Designing an antibody Fv against a cyclophilin TM1367-like protein

The target is a cyclophilin TM1367-like domain-containing protein from Oceanospirillaceae: MNMLSVRINEQQVRLVLRNNQIARAIADIVPFKARVRRWGDTLMFDCPLPVIPQTNIGETELSPGDVAFWSDGSSIIMGFGPTPLSSGREIRLAHPSTVWADALDDLAAFADIRTGCEVEVDLETDLKHSPVKTASGQ

The starting Fv, with each chain numbered sequentially: VH: EVQLLESGGGLVQPGGSLRLSCAASGLDDDYYYMTWVRQAPGKGLEWVSGIYISTGRIYYADSVKGRFTISRDNSKNTLYLQMNSLRAEDTAVYYCAKADFFLLDLDYWGQGTLVTVSS VL: DIQMTQSPSSLSASVGDRVTITCRSSQGIGKAVAWYQQKPEKAPQSLIYAASKLQSGVPSRFSGSGSGTDFTLTISNLQPEDFATYYCQQTWYVRTTFGGGTKVEIK

Folding the sequences together gives this model.
């Protein structure tokens, strides 16, 4: 099972990788740390890919649970609600971005995360891994 | 308030080199995209190069790739543009501009510095 | 790269007029358009971002609209300080491009 974990403070969300070049590239560089930047109800953070795979198509609106990568900014984007560009409840992005993973856990677990918090992305290896404190019921 | 001040322009012969500087003040963090934009006399605006300060990721216009190098000195908040193998068509006013991190519009501009490439 | 075609290249207008400047992108770019004003021998200044949002300090007589490929800058009740050159920009990609400019001249 190709899974990663994203940990910010005491919150953790598991990601299932899609079968695409962006997902494989990100999986090859874990673990890594970055600092998040909040933009509306999205979090964005640097992803230190040494070579960014080329893509011609991207999404500008995310569905709940989509985890995207913005190639120009070399950044991972996780959304759980509207952005400053949204006109309603949609998760509107400023730039085309490639969805590379699906969140198994509700990304709203990060609703209180602010700019400057450290994020760690790592392999999710098994259920025997010492549990990180997460939202209740996960 | 963000303020940007370019320097280092001047007259140079074709094939020559010149280094432009942009001194930045009023920046609160490193989450921004800094750019060079040029304008030939009587002409429009042309993006030249940009750098994401937090990651160091760099981009160039095709017209300058391989000849120009953008860089920064974080301890001085200074952006540089090293211009090599200069051509007559590189004659322009060169502006330093800060892009909004998320939206990429150029919300702050310097006053510009003139580069003239002439034999 | 995305081409931004701006029209007209120049126009003449009087104080109090309503002027409209258009910009067309070579592909769909959502609302990723910014507009700039440049006065002679000065740096450009930001007017509009995200197609329709006014930059801080910009008078409300400036407005922007459009989505996809067709974008418009409108200046209502033209003032003496509005005689300048205006540029659109696609902000869809970091490899940004500008329109050719529209010079607004006094009639």

All structures and binding effects described here are computed predictions, and none has been measured.

What happens with heavy Y31->D / light A32->L / light W92->Y / light Y93->N? Heavy Y31 touches target R35 and R37, light W92 meets target T60, H95 and P96, light Y93 lies against target D72 and P96, and light A32 has no steady partner. The variant is predicted to bind worse, so the starting design remains the incumbent, the best so far. Heavy D31 forms a salt bridge with target R37, but light CDR3 loses its packing on target T60 and a hydrogen bond to target D72, which may outweigh it.

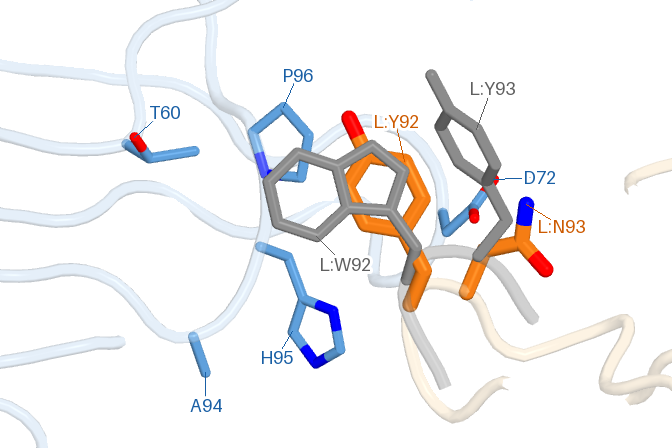
Light W92->Y / light Y93->N near target T60, D72 and P96, with old side chains gray, new ones orange and target residues blue. Dashes in these pictures mark polar contacts in a single prediction; some don't hold up in repeat predictions, and the text doesn't count them.

Heavy L103, in CDR3, rests against target W39 and L85, so what does heavy L103->G do? It brings a large predicted loss, and the complex can no longer be modelled reliably. Glycine removes a hydrophobic side chain and loosens the backbone, and either effect could unsettle the loop.

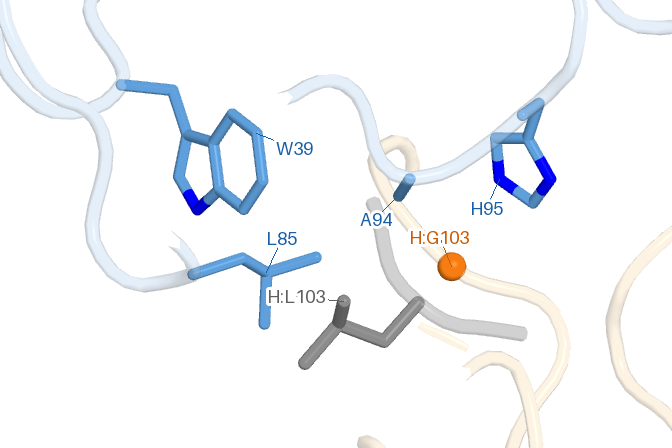
Heavy L103->G beside target W39 and L85.

How does heavy F102->G / heavy L103->Y fare? Next to the leucine, heavy F102 lies against target R37, W39 and M44, and its backbone hydrogen bonds to target H95. The modelled interaction gets much weaker, with no dependable placement of the Fv. A ring at heavy 103 apparently cannot stand in for the original pair.

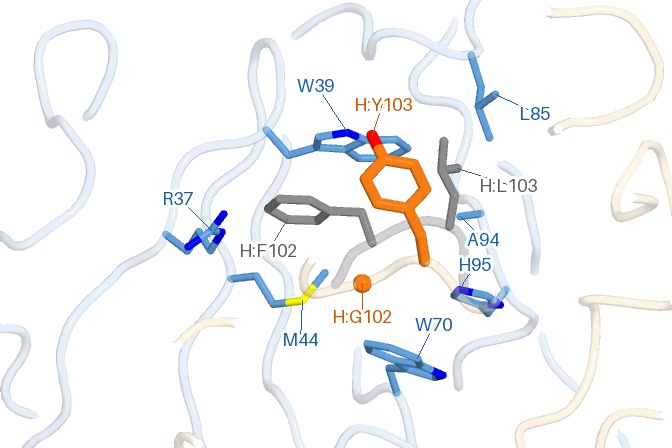
Heavy F102->G / heavy L103->Y, laid onto the incumbent's pose, near target R37, W39, M44 and L85.

What about heavy D30->Q / heavy Y31->E / heavy F102->W / light W92->K? Heavy D30 has a salt bridge to target R35, which heavy Y31 also touches, while heavy F102 covers target W39 and M44 and light W92 covers target T60 and P96. This step comes out far behind in the prediction. Its structure is too uncertain to trace the loss to any one change.

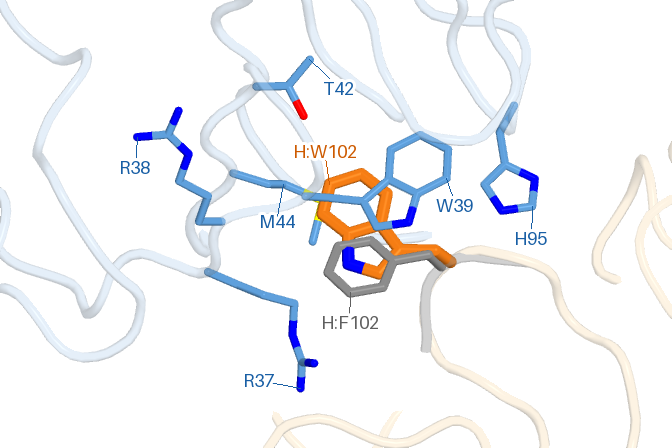
Heavy F102->W among target R37, W39, M44 and H95.

In CDR2, heavy R57 hydrogen bonds to target S74 and the backbone of target L49. What follows from reversing its charge with heavy R57->D? The result is a far poorer predicted binder with no settled pose. Aspartate is short and cannot donate those bonds, which probably costs the loop an anchor.

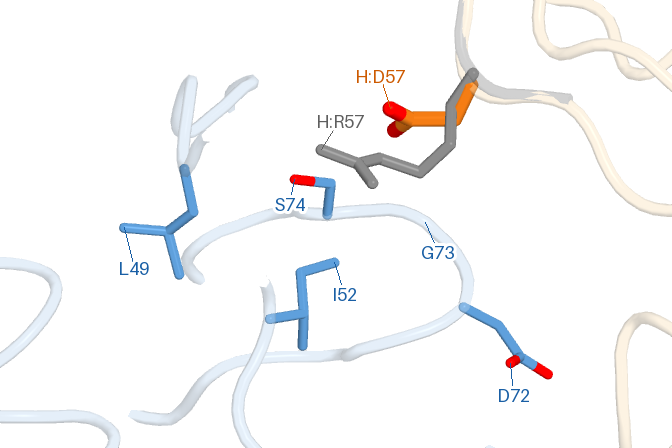
Heavy R57->D, laid onto the incumbent's pose, near target L49, I52 and S74.

Light A50, in CDR2, only grazes target L85. How does the larger side chain of light A50->N do there? It is predicted to bind worse, although the asparagine now packs against target L85 and heavy L104 reaches target W70. These added contacts do not explain the loss, though burying a polar amide against leucine may carry a cost.

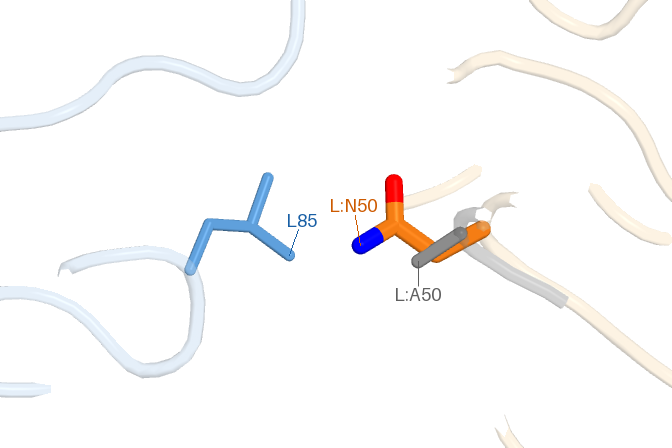
Light A50->N beside target L85.

Does ring size matter in light W92->F, where the tryptophan lies on target T60 and P96 and its backbone bonds to target H95? The modelled interaction gets weaker. Phenylalanine keeps the same partners, so the contacts offer no clear cause, but the broader indole may cover this patch more fully.

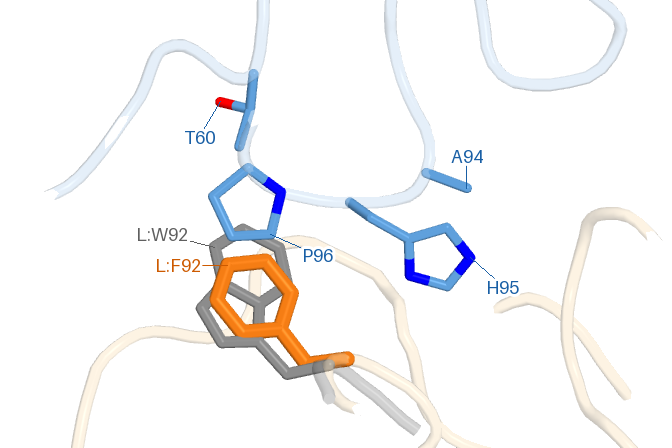
Light W92->F with target T60, H95 and P96.

What comes of heavy F101->L / heavy F102->A / heavy L103->E / light W92->S? The heavy residues together touch target R37, W39, M44 and L85, and light W92 touches target T60 and P96. The predicted loss is large, and no trustworthy pose emerges. Removing so much aromatic surface while putting a charge by a hydrophobic patch is the likely reason.

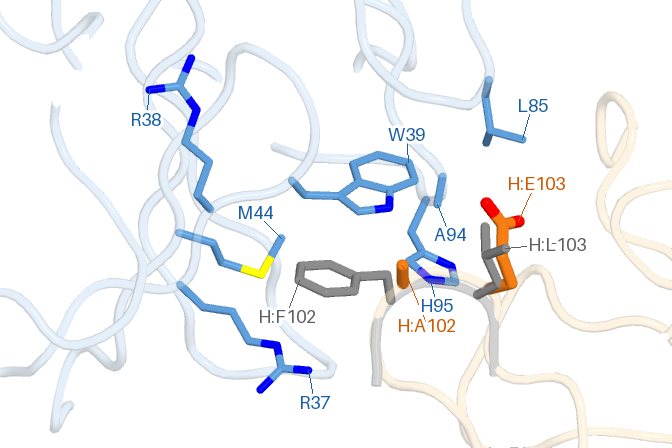
Heavy F102->A / heavy L103->E, laid onto the incumbent's pose, near target W39, M44 and L85.

Heavy Y52, in CDR2, sits against target G73. What does heavy Y52->L do? It is predicted to bind far better and becomes the incumbent. Leucine keeps that contact, and new hydrogen bonds appear around it: heavy S54 to target R37, heavy Y33 to the backbone of target D72, and heavy R57 to the backbone of target S71. The smaller side chain plausibly lets neighboring residues settle closer.

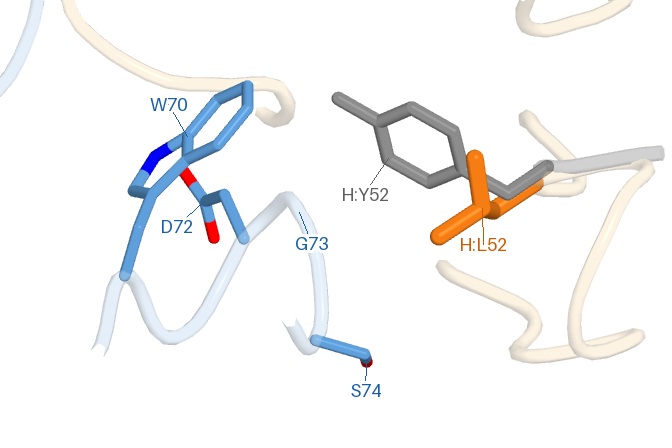
Heavy Y52->L near target W70, D72, G73 and S74.

With that leucine carried forward, how does heavy F101->Y / heavy F102->S compare? Heavy F101 now touches target R37 and W70, and heavy F102 still covers target R37, W39 and M44. The pair comes out far behind in the prediction and cannot be placed with confidence. Losing the ring at heavy 102 is a plausible cause, though this step does not isolate it.

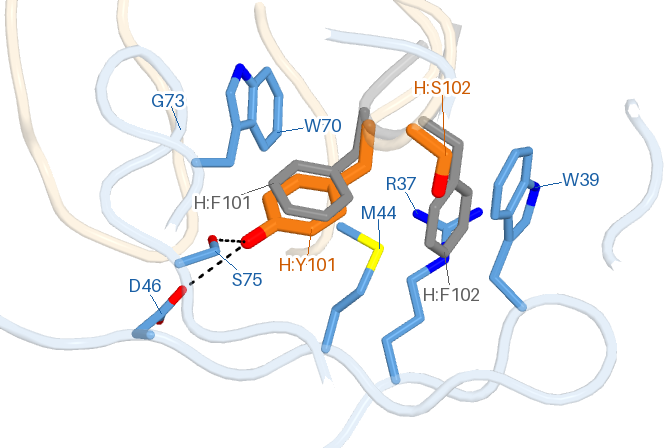
Heavy F101->Y / heavy F102->S near target R37, W39, M44 and W70.

What is the effect of heavy L52->N / heavy T55->I / heavy F102->W / heavy L103->V? The first two positions touch target G73 and D46 respectively, and the other two share target W39. The modelled interaction gets much weaker. Heavy I55 and W102 keep their predecessors' contacts, but heavy N52 hardly reaches target G73 and heavy V103 only brushes target W39. Looser packing may outweigh a new salt bridge from heavy D29 to target R37.

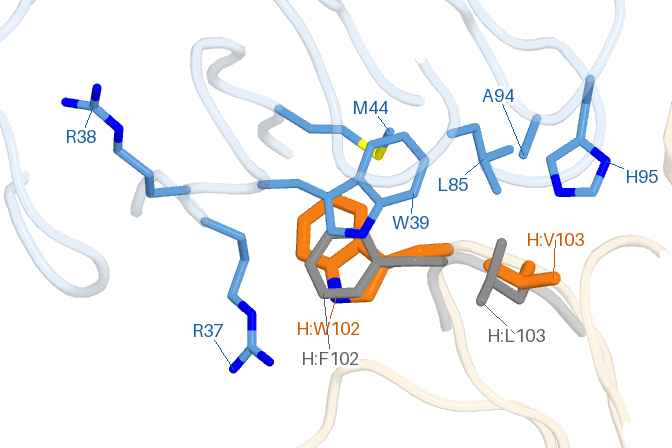
Heavy F102->W / heavy L103->V near target R37, W39, M44 and L85.

Where does heavy Y31->W / heavy I53->A / heavy T55->S / light Y93->R lead? In the incumbent, heavy Y31 lies on target R37 and T115, heavy T55 on target D46 and light Y93 on target P96, while heavy I53 has no steady partner. This is a predicted gain, and all four changes are kept. Heavy W31 spreads over target R35, R37 and T115, light R93 forms a salt bridge with target D72, and heavy D30 pairs with target R35 again. Heavy A53 and S55 make little or no contact. The wider ring and the charge pairs could each help, but their shares are unknown.

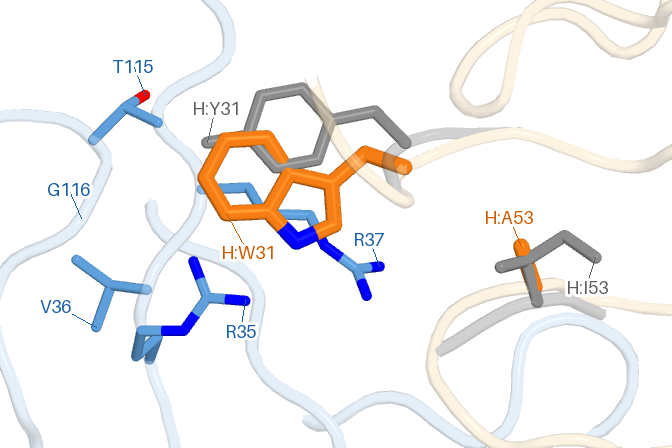
Heavy Y31->W / heavy I53->A with target R35, V36, R37 and T115.

How about heavy F102->Y / light K53->R? The phenylalanine sits on target R37, W39 and M44, and the lysine, in light CDR2, just skims target P84 and L85. The pair comes out ahead in the prediction and becomes the incumbent. Heavy Y102 nestles among target W39, M44, W70, I77, A94 and H95, adding a hydrogen bond to the backbone of that alanine. Light R53 bonds to the backbone of target P84 and L85. Salt bridges also join heavy R57 to target D46 and heavy D100 to target R37, while that of heavy D30 goes. Both new side chains seem to suit exposed target backbone, so neither earns sole credit.

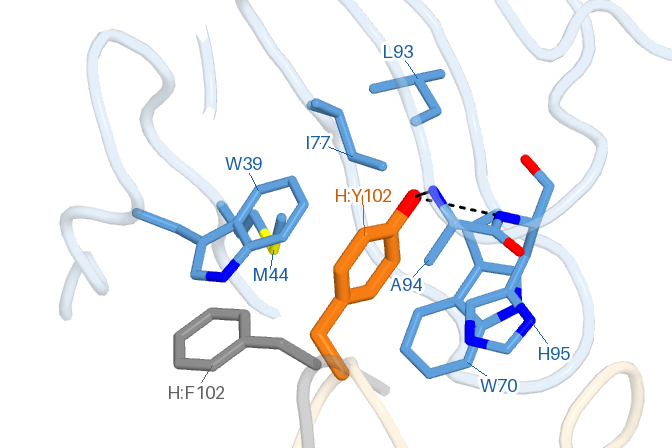
Heavy F102->Y among target W39, M44, W70, I77, A94 and H95.

What results from heavy D100->L / light A50->R / light R53->F / light W92->L? Heavy D100 pairs with target R37, light A50 and R53 lie by target L85, and light W92 covers target T60 and P96. The variant is a far poorer predicted binder. Light R50 gains a bond to the backbone of target A94, but heavy L100 and light F53 find no steady partner, and light L92 lets go of target T60. The new bond probably cannot repay those losses.

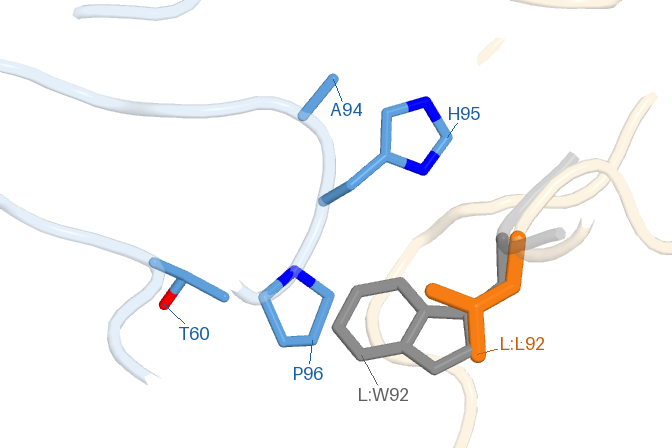
Light W92->L with target T60, A94, H95 and P96.

Heavy W31, in CDR1, now rests on target V36 and R37. How does an acid compare, in heavy W31->D? It is predicted to bind worse. Aspartate makes a salt bridge with target R37, but heavy D100 loses its own bridge to that arginine, and heavy R57 loses its bridge to target D46. The change seems to give up a broad ring merely to swap the arginine's partner.

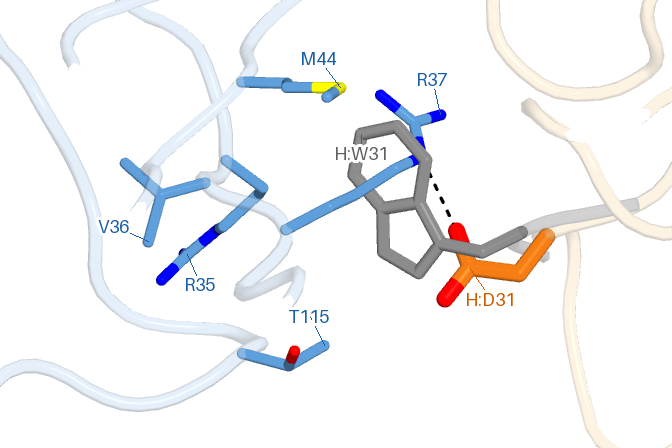
Heavy W31->D near target R35, V36 and R37.

What does heavy R57->L / heavy Y102->E do? The arginine engages target D46, C47, L49 and S74, and the tyrosine fills the pocket around target W39, M44 and W70. A large predicted loss follows, and the Fv adopts a different pose. Heavy E102 pairs with target R114 and heavy L57 lands on target A94, suggesting that the original arrangement does not hold with both anchors replaced.

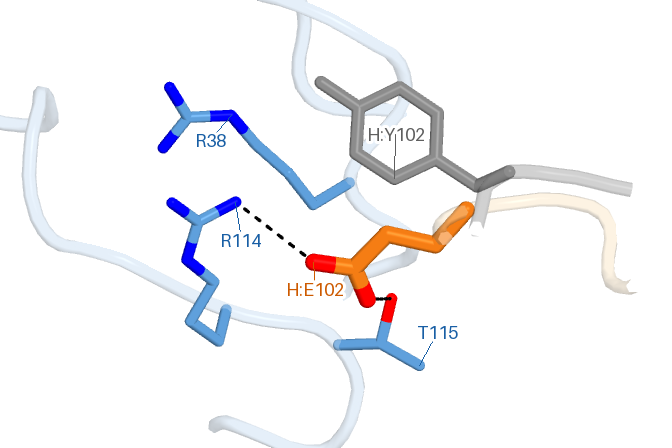
Heavy Y102->E, with the incumbent laid onto the variant's pose, near target R38, R114 and T115.

How does heavy Y59->V / heavy F101->L / heavy L104->Q / light R53->N turn out? In order, the old residues contact target D72, W70, H95, and the backbone of P84 and L85. The modelled interaction gets much weaker. Heavy V59 has no steady contact, the other replacements only graze the target, and heavy R57 loses its bonds to target L49 and S74. Contact probably thins in too many places at once.

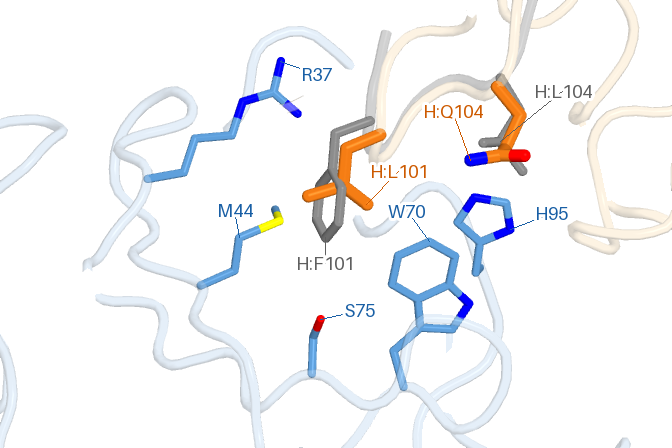
Heavy F101->L / heavy L104->Q near target R37, W70 and H95.

The best design carries heavy Y31->W / heavy Y52->L / heavy I53->A / heavy T55->S / heavy F102->Y / light K53->R / light Y93->R. It is predicted to bind far better than the start, and its interface is modelled with confidence.

Its sequence is: VH: EVQLLESGGGLVQPGGSLRLSCAASGLDDDWYYMTWVRQAPGKGLEWVSGILASSGRIYYADSVKGRFTISRDNSKNTLYLQMNSLRAEDTAVYYCAKADFYLLDLDYWGQGTLVTVSS VL: DIQMTQSPSSLSASVGDRVTITCRSSQGIGKAVAWYQQKPEKAPQSLIYAASRLQSGVPSRFSGSGSGTDFTLTISNLQPEDFATYYCQQTWRVRTTFGGGTKVEIK

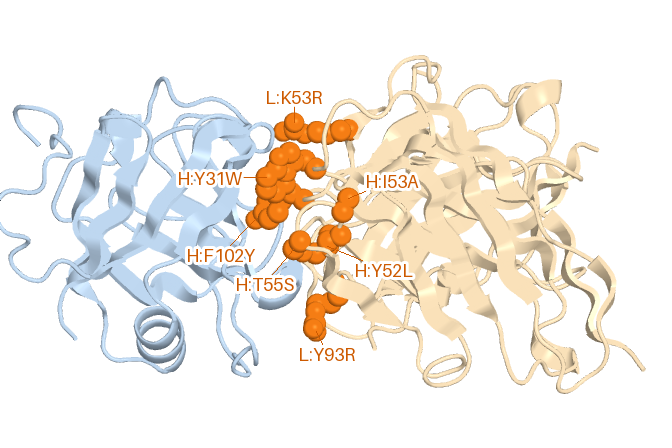
The whole final complex, with the target pale blue, the binder pale orange and side chains that differ from the start as orange spheres.

The predictions favor a hydrophobic heavy CDR3 at the center of the interface. An aromatic ring at heavy 102, tyrosine in the best design, fills the pocket by target W39, M44 and W70, while heavy L103 covers target W39 and L85 and heavy F101 and L104 flank them. Around this core, single changes favor leucine over tyrosine at heavy 52 against target G73, tryptophan over phenylalanine at light 92 against target T60 and P96, and tryptophan over aspartate at heavy 31 by target R37.

For polar contacts, the predictions favor arginine at heavy 57, reaching target D46, S74 and nearby backbone. Light R53 by target P84 and L85 and light R93 by target D72 also appear suitable, though each arrives with other changes. Heavy D100 pairs with target R37, and heavy Y59 and light V94 hold target D72. The things to avoid are tiny or acidic residues at heavy 102 and 103, an acid at heavy 57, asparagine at light 50 and smaller side chains at light 92. A new contact alone does not ensure a predicted gain, especially when it displaces an existing one.